# Tuning a minibinder against a polyhydroxyalkanoic acid system protein

The target is a polyhydroxyalkanoic acid system family protein from Gammaproteobacteria, or possibly one domain of it.

Target sequence: MADIQLSKSHQMTQQEARSKVDELTQQLETDLGLSTKWLDDNRLSFERSGAKGLITLQEQQVTVEVKLGFLLKAMKGTIEKELEKSLTQAFS

The starting design is a 76-residue minibinder: SEKEFIEDLKIAIAFLQFFSKDKSNKEKIEFFMKNRKPLYKEVKDPKQKEIIKKFFLKLIKKYGGDSEYYDGKLNQ

In silico complex, binder last:
């Protein structure tokens, strides 16, 4: 069961949506040391100690699910708010 | 373990620094203090609470916070 689950609608093609996911996750990799991996054409996993998650692309929707370790879970509200902002910026 | 707790705390602080990178130093400190409270409240072990206090005091000093002023505020 994910600690955070967010969804946004989009009007992009799969290629455009994948490019946006790559942009978004590149910042996380560079600044937070997250490891990312495309599991298939539509799902990207990301992880580091204390946080792991899945971004799922659908035809008109993107979903992000995150599981948090003990201390990050205490900050869940802040993390969710910041993720929602990033998702809105990327897929608005 | 204490080592594992310290690593988890460093990760939480890294997230706070990442999410506040575009804020002024004053706003960064306010953001850190806001997010310190749930971390401090979640932990019951007095030794772990002291570790949280030490790390956040160091963080606040890094961004220009007055250590005497904040030292008292970091006990709750």

The site is mostly helical, including target D31, L32 and a stretch from F70 to K85, with R48 on a strand and S49 in a loop. The binder meets it with two helices and adjoining loops. All structures and binding outcomes here are predictions, with no measured affinities behind them. Each trial mutates the reference, meaning the best binder so far, and is compared with it.

## Trial 1: A12G/F31V

Binder A12, in helix 1, rests on target M75, and binder F31, in helix 2, on target T78. What happens when both shrink?

Predicted affinity falls sharply. G12 only grazes the target and V31 has no steady contact. Lost packing or glycine's weak helix propensity could be responsible.

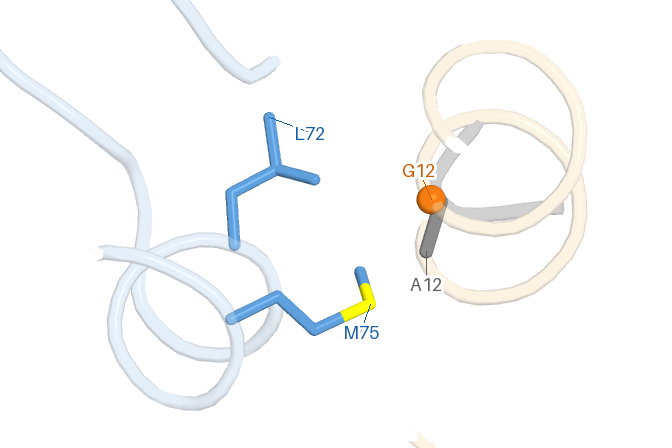
A12G beside target L72 and M75, with the old side chain gray, the new one orange and target residues blue. These views use one predicted model apiece and draw its polar contacts as dashes; the text counts only contacts that most of the models share.

## Trial 2: A14E

A14, in helix 1, only brushes target L32. How does glutamate fare here?

It is predicted to improve binding, and A14E joins the reference. E14 forms a salt bridge with target R48, against which binder F15 now also packs. The pairing of opposite charges probably explains the gain.

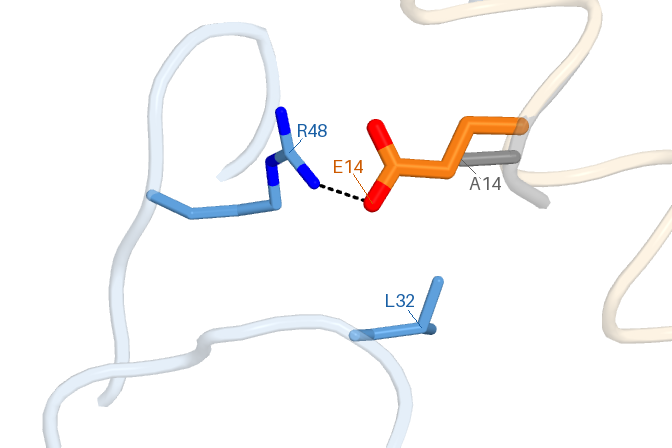
A14E with target L32 and R48.

## Trial 3: L9F

L9, in helix 1, lies against target L71. What does an aromatic ring do there?

Predicted affinity falls. F9 still meets L71, but binder V43 loses target F70, so the extra bulk may shift nearby packing.

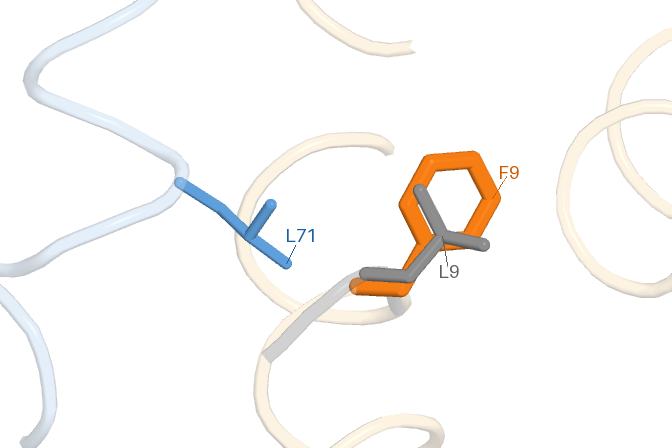
L9F with target L71.

## Trial 4: F5Y/L16M/E42D

In helix 1, F5 touches target L71 and L16 target M75, while E42 in helix 2 meets target F70 and A74. What follows from three conservative mutations?

The calculation strongly disfavors them. Y5 and M16 keep their partners, but D42 loses steady contact and binder V43 leaves F70. Aspartate may be too short, though its effect is not isolated.

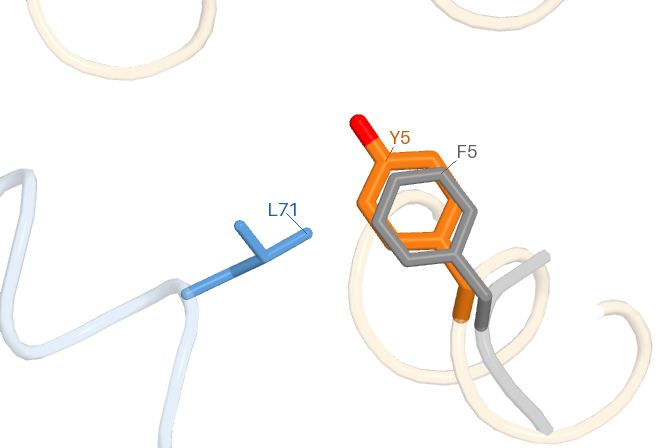
F5Y with target L71.

## Trial 5: F19N/E42L

F19, in helix 1, covers target I79 and E82, and E42 meets target F70 and A74. What if the first turns polar and the second nonpolar?

Predicted affinity drops steeply. N19 retains only E82, while L42 lies on target F70 and L71. Losing the ring over I79 is a plausible cause.

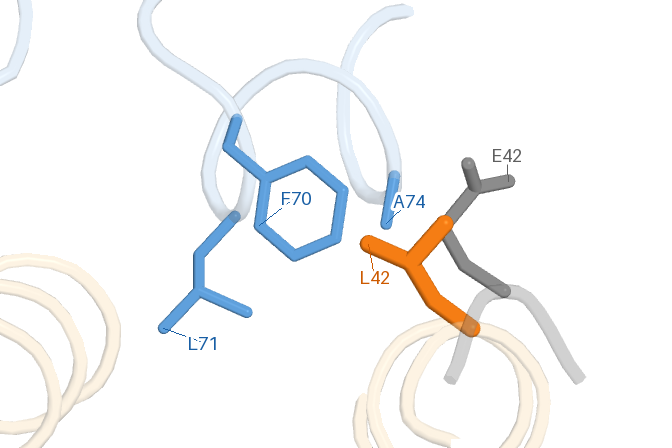
E42L with target F70, L71 and A74.

## Trial 6: F5L/N35G/E42R

F5 touches target L71, N35 in helix 2 hydrogen-bonds to target T78, and E42 meets target F70 and A74. How does replacing all three turn out?

It is predicted to impair binding severely. R42 keeps both partners and hydrogen-bonds to the F70 backbone, but L5 and G35 hardly reach the target. The missing bond to T78 may contribute.

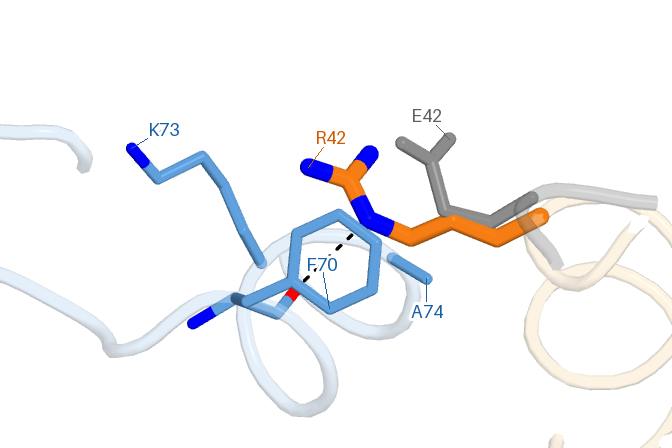
E42R with target F70, K73 and A74.

## Trial 7: F5Y/P38L/E42M

F5 sits on target L71, P38 in helix 2 grazes target A74, and E42 meets target F70 and A74. Do these mutations shift the balance?

Predicted affinity holds about level, so the reference stays. Y5 keeps L71, L38 makes only glancing contacts, and M42 adds L71. Binder V43 loses F70, so small gains and losses may cancel.

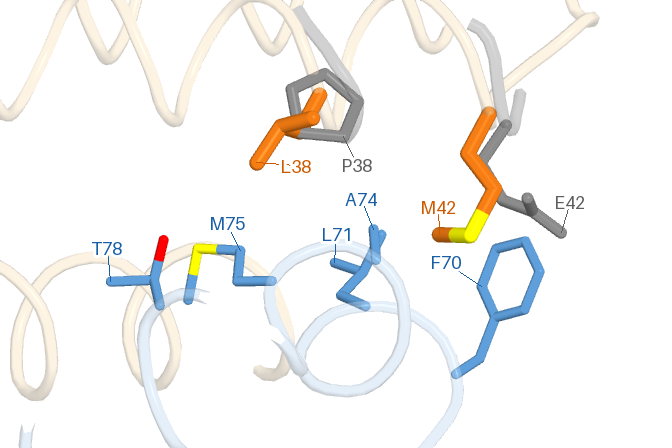
E42M/P38L with target F70, L71, A74, M75 and T78.

## Trial 8: L39N

L39, in helix 2, presses on target L71. What comes of a polar residue of similar size?

Predicted affinity falls sharply. N39 finds no steady partner, and binder E42 and V43 both lose target F70. An amide seems poorly suited to this hydrophobic patch.

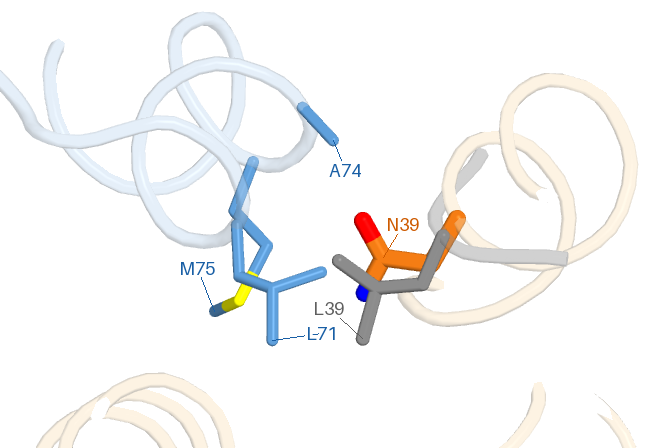
L39N with target L71, A74 and M75.

## Trial 9: N35M/L39F

N35 hydrogen-bonds to target T78, and L39 touches target L71. How do larger, nonpolar residues compare?

The calculation disfavors them. M35 moves to target M75, and F39 spans target L71, A74 and M75. The lost hydrogen bond, or crowding by the ring, may outweigh the wider contact.

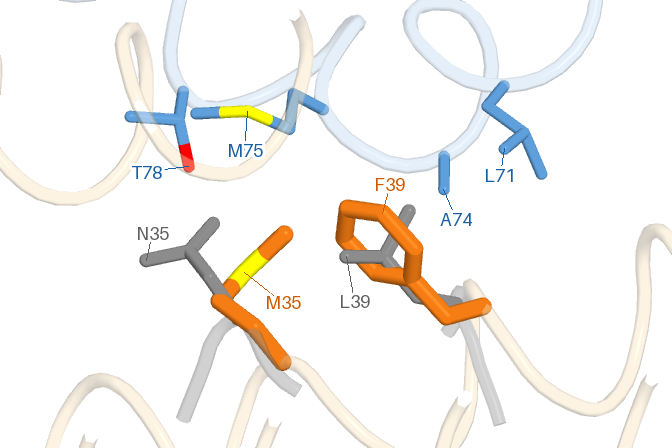
L39F/N35M with target L71, A74, M75 and T78.

## Trial 10: I11N/L39A

I11, in helix 1, lies against target R48, S49 and L72, and L39 against target L71. What do asparagine and alanine bring?

They are predicted to impair binding. N11 hydrogen-bonds to R48 and S49, but A39 scarcely reaches the target. The new bonds apparently do not repay the lost packing.

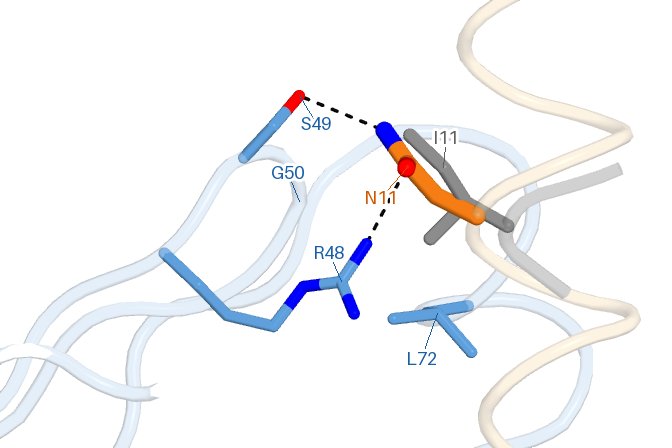
I11N with target R48, S49, G50 and L72.

## Trial 11: F15Y/F18E/F19L

Along helix 1, F15 touches target L32, R48 and L72; F18 target L28, D31 and L32; and F19 target I79 and E82. What if all three change?

Predicted affinity falls a long way. Y15 shifts toward target M75 and I79, L19 loses I79, and E18 sits near the negatively charged D31. Repulsion is one likely contributor.

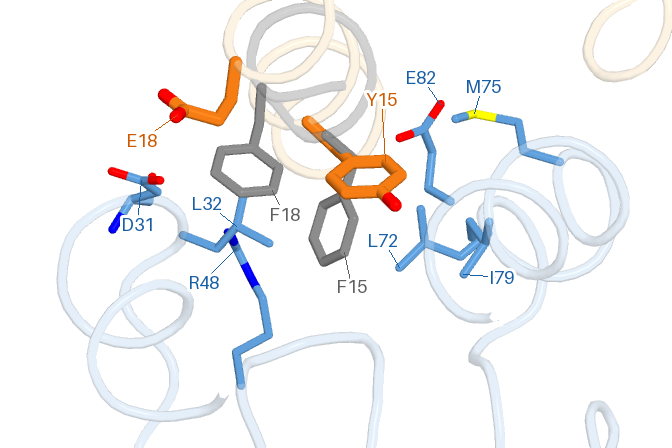
F15Y/F18E with target residues including D31, L32, R48 and M75.

## Trial 12: E14V/F18L

E14 pairs with target R48, and F18 covers target L28, D31 and L32. How do two aliphatic replacements perform?

They are heavily disfavored by the calculation. The R48 salt bridge disappears, as does one between binder K21 and target D31, and L18 loses L28. The broken charge pairs probably matter.

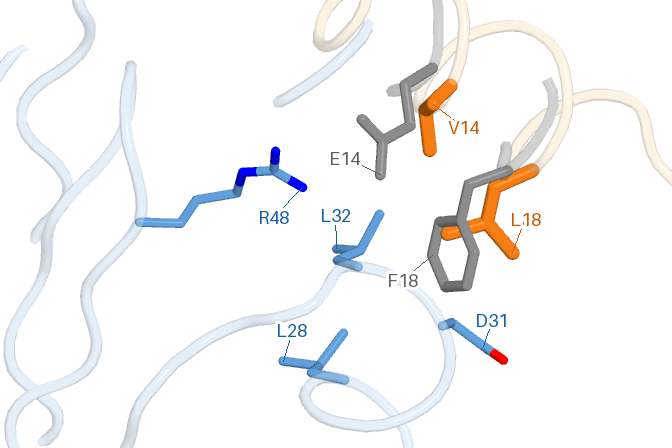
F18L/E14V with target L28, D31, L32 and R48.

## Trial 13: R36A/P38L

In helix 2, R36 has no steady partner on the target and P38 skims target A74. Does changing them matter?

Predicted affinity rises, and both mutations enter the reference. Binder L38 and N35 now pack against target M75. That packing, or a steadier helix without proline, may help, but P38L brings no net gain in trial 7 and cannot be credited alone.

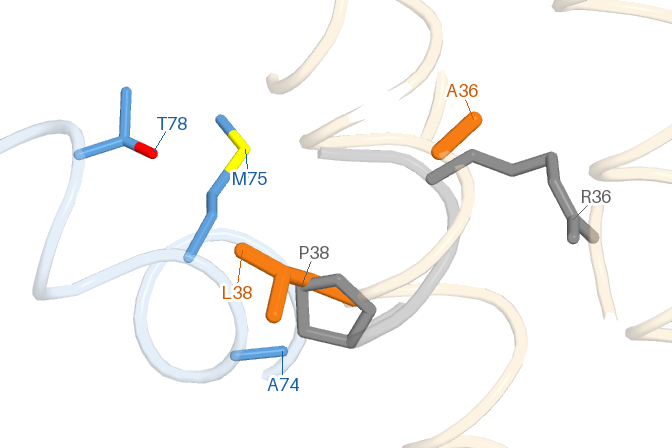
P38L/R36A with target A74, M75 and T78.

## Trial 14: D8E/F19L/V43L

D8 in helix 1 touches target L71, F19 target I79 and E82, and loop residue V43 target F70. What results when each keeps its broad chemistry?

Predicted affinity drops sharply. All three keep their partners, so the contacts do not explain the loss.

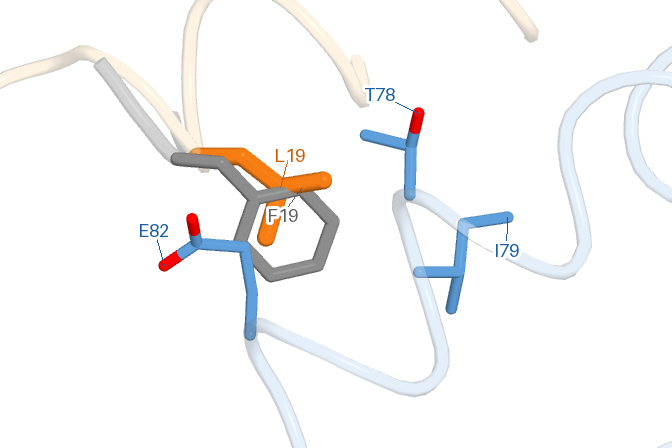
F19L with target T78, I79 and E82.

## Trial 15: F15Y/L16M/F19K

F15 meets target L32, R48 and L72; L16 target M75; and F19 target I79 and E82. How does a more polar helix face fare?

The calculation strongly disfavors it and yields no reliable bound arrangement, so new contacts cannot be read. A charge placed near I79 might be costly.

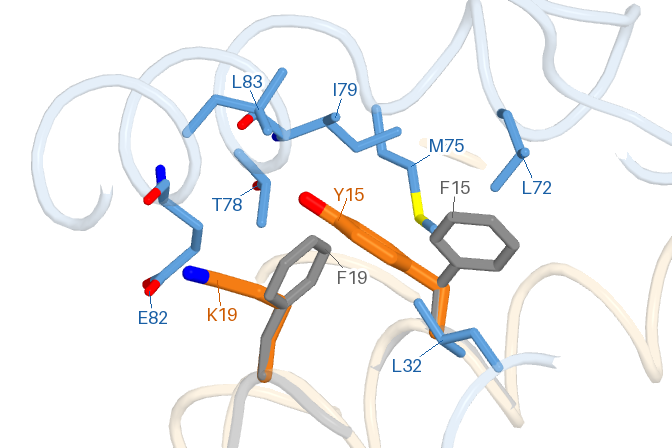
F15Y/F19K laid onto the reference's pose, with target residues including L32, L72, I79 and E82.

## Trial 16: L9V/F15I/F18G

L9 touches target L71; F15 target L32, R48 and L72; and F18 target L28, D31 and L32. What happens when all three get smaller?

The set is predicted to improve binding and is carried forward. V9 keeps L71, I15 meets target R48, L72 and M75, and G18 makes little contact. Binder F19 now reaches L32, and binder K21 packs against D31. Smaller residues may let their neighbors settle closer, though no single mutation is isolated.

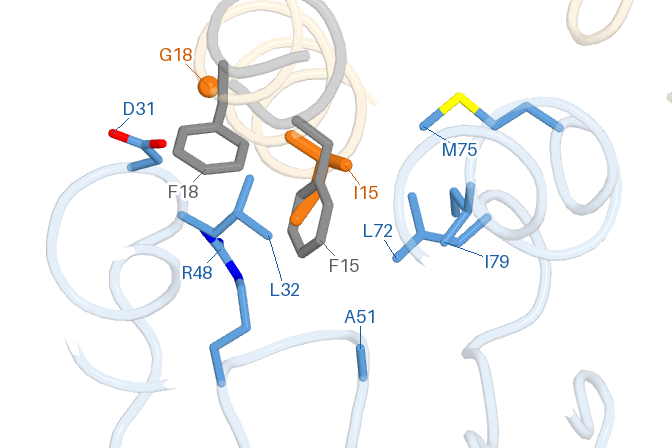
F15I/F18G with target residues including D31, L32, R48, L72 and M75.

## Trial 17: D8I

D8 lies against target L71. What does a hydrophobic replacement do?

Predicted affinity is essentially unchanged, and D8 stays. I8 touches L71 too, binder E42 gains that contact and binder V9 loses it, suggesting that packing is mostly redistributed.

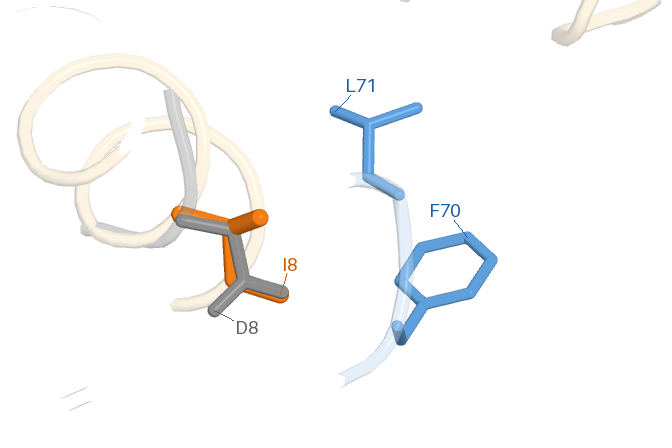
D8I with target F70 and L71.

## Trial 18: I11E/K21S

I11 rests on target S49, while loop residue K21 forms a salt bridge with target D31 and hydrogen-bonds to the target T30 backbone. What follows when both are replaced?

The calculation shows no clear preference, and the reference stands. E11 hydrogen-bonds to S49, while S21 only brushes D31. The new bond may offset the lost ones.

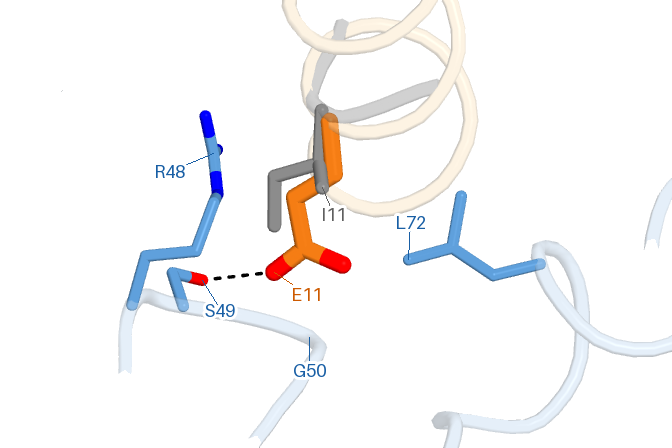
I11E with target R48, S49, G50 and L72.

## Trial 19: F5N

F5 leans on target L71. How does a small amide compare?

Predicted affinity stays about the same, and F5 is kept. N5 has no steady contact and binder V9 loses L71, while binder L39 gains target M75. The ring appears dispensable.

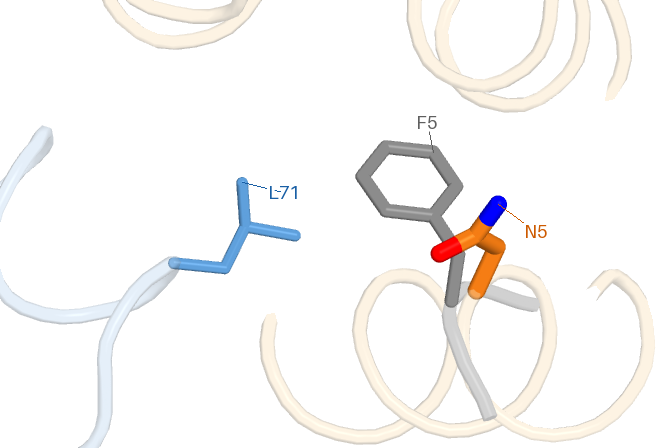
F5N with target L71.

## The resulting design and what the target wants

The best design comes from trial 16 and carries L9V/A14E/F15I/F18G/R36A/P38L. The calculation favors it far above the start and models its interface confidently.

Final sequence: SEKEFIEDVKIAIEILQGFSKDKSNKEKIEFFMKNAKLLYKEVKDPKQKEIIKKFFLKLIKKYGGDSEYYDGKLNQ

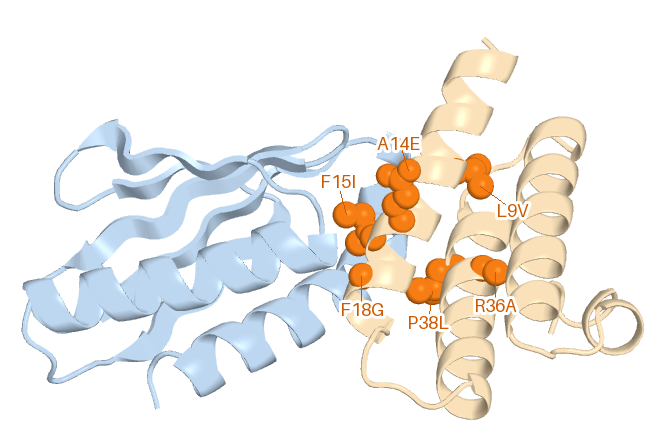
The final complex, with the target pale blue, the binder pale orange and side chains that differ from the start as orange spheres.

The predictions favor a hydrophobic face over target L71, L72, M75 and I79, edged with matched polar groups. Single mutations give the clearest advice: glutamate at binder position 14 to pair with target R48, leucine rather than asparagine at 39, and an aliphatic residue rather than phenylalanine at 9.

Combined mutations give more tentative support to binder F19, since every set replacing it is strongly disfavored. They also point to keeping binder A12 and L16 against target M75, binder F31 and N35 against target T78, and a long side chain at 42. Binder I15, G18 and L38 are favored within their sets, while positions 5 and 8 tolerate quite different chemistry.

The predictions argue against an acid facing target D31, a polar residue at binder position 19 or 39, and assuming that more contacts mean tighter binding.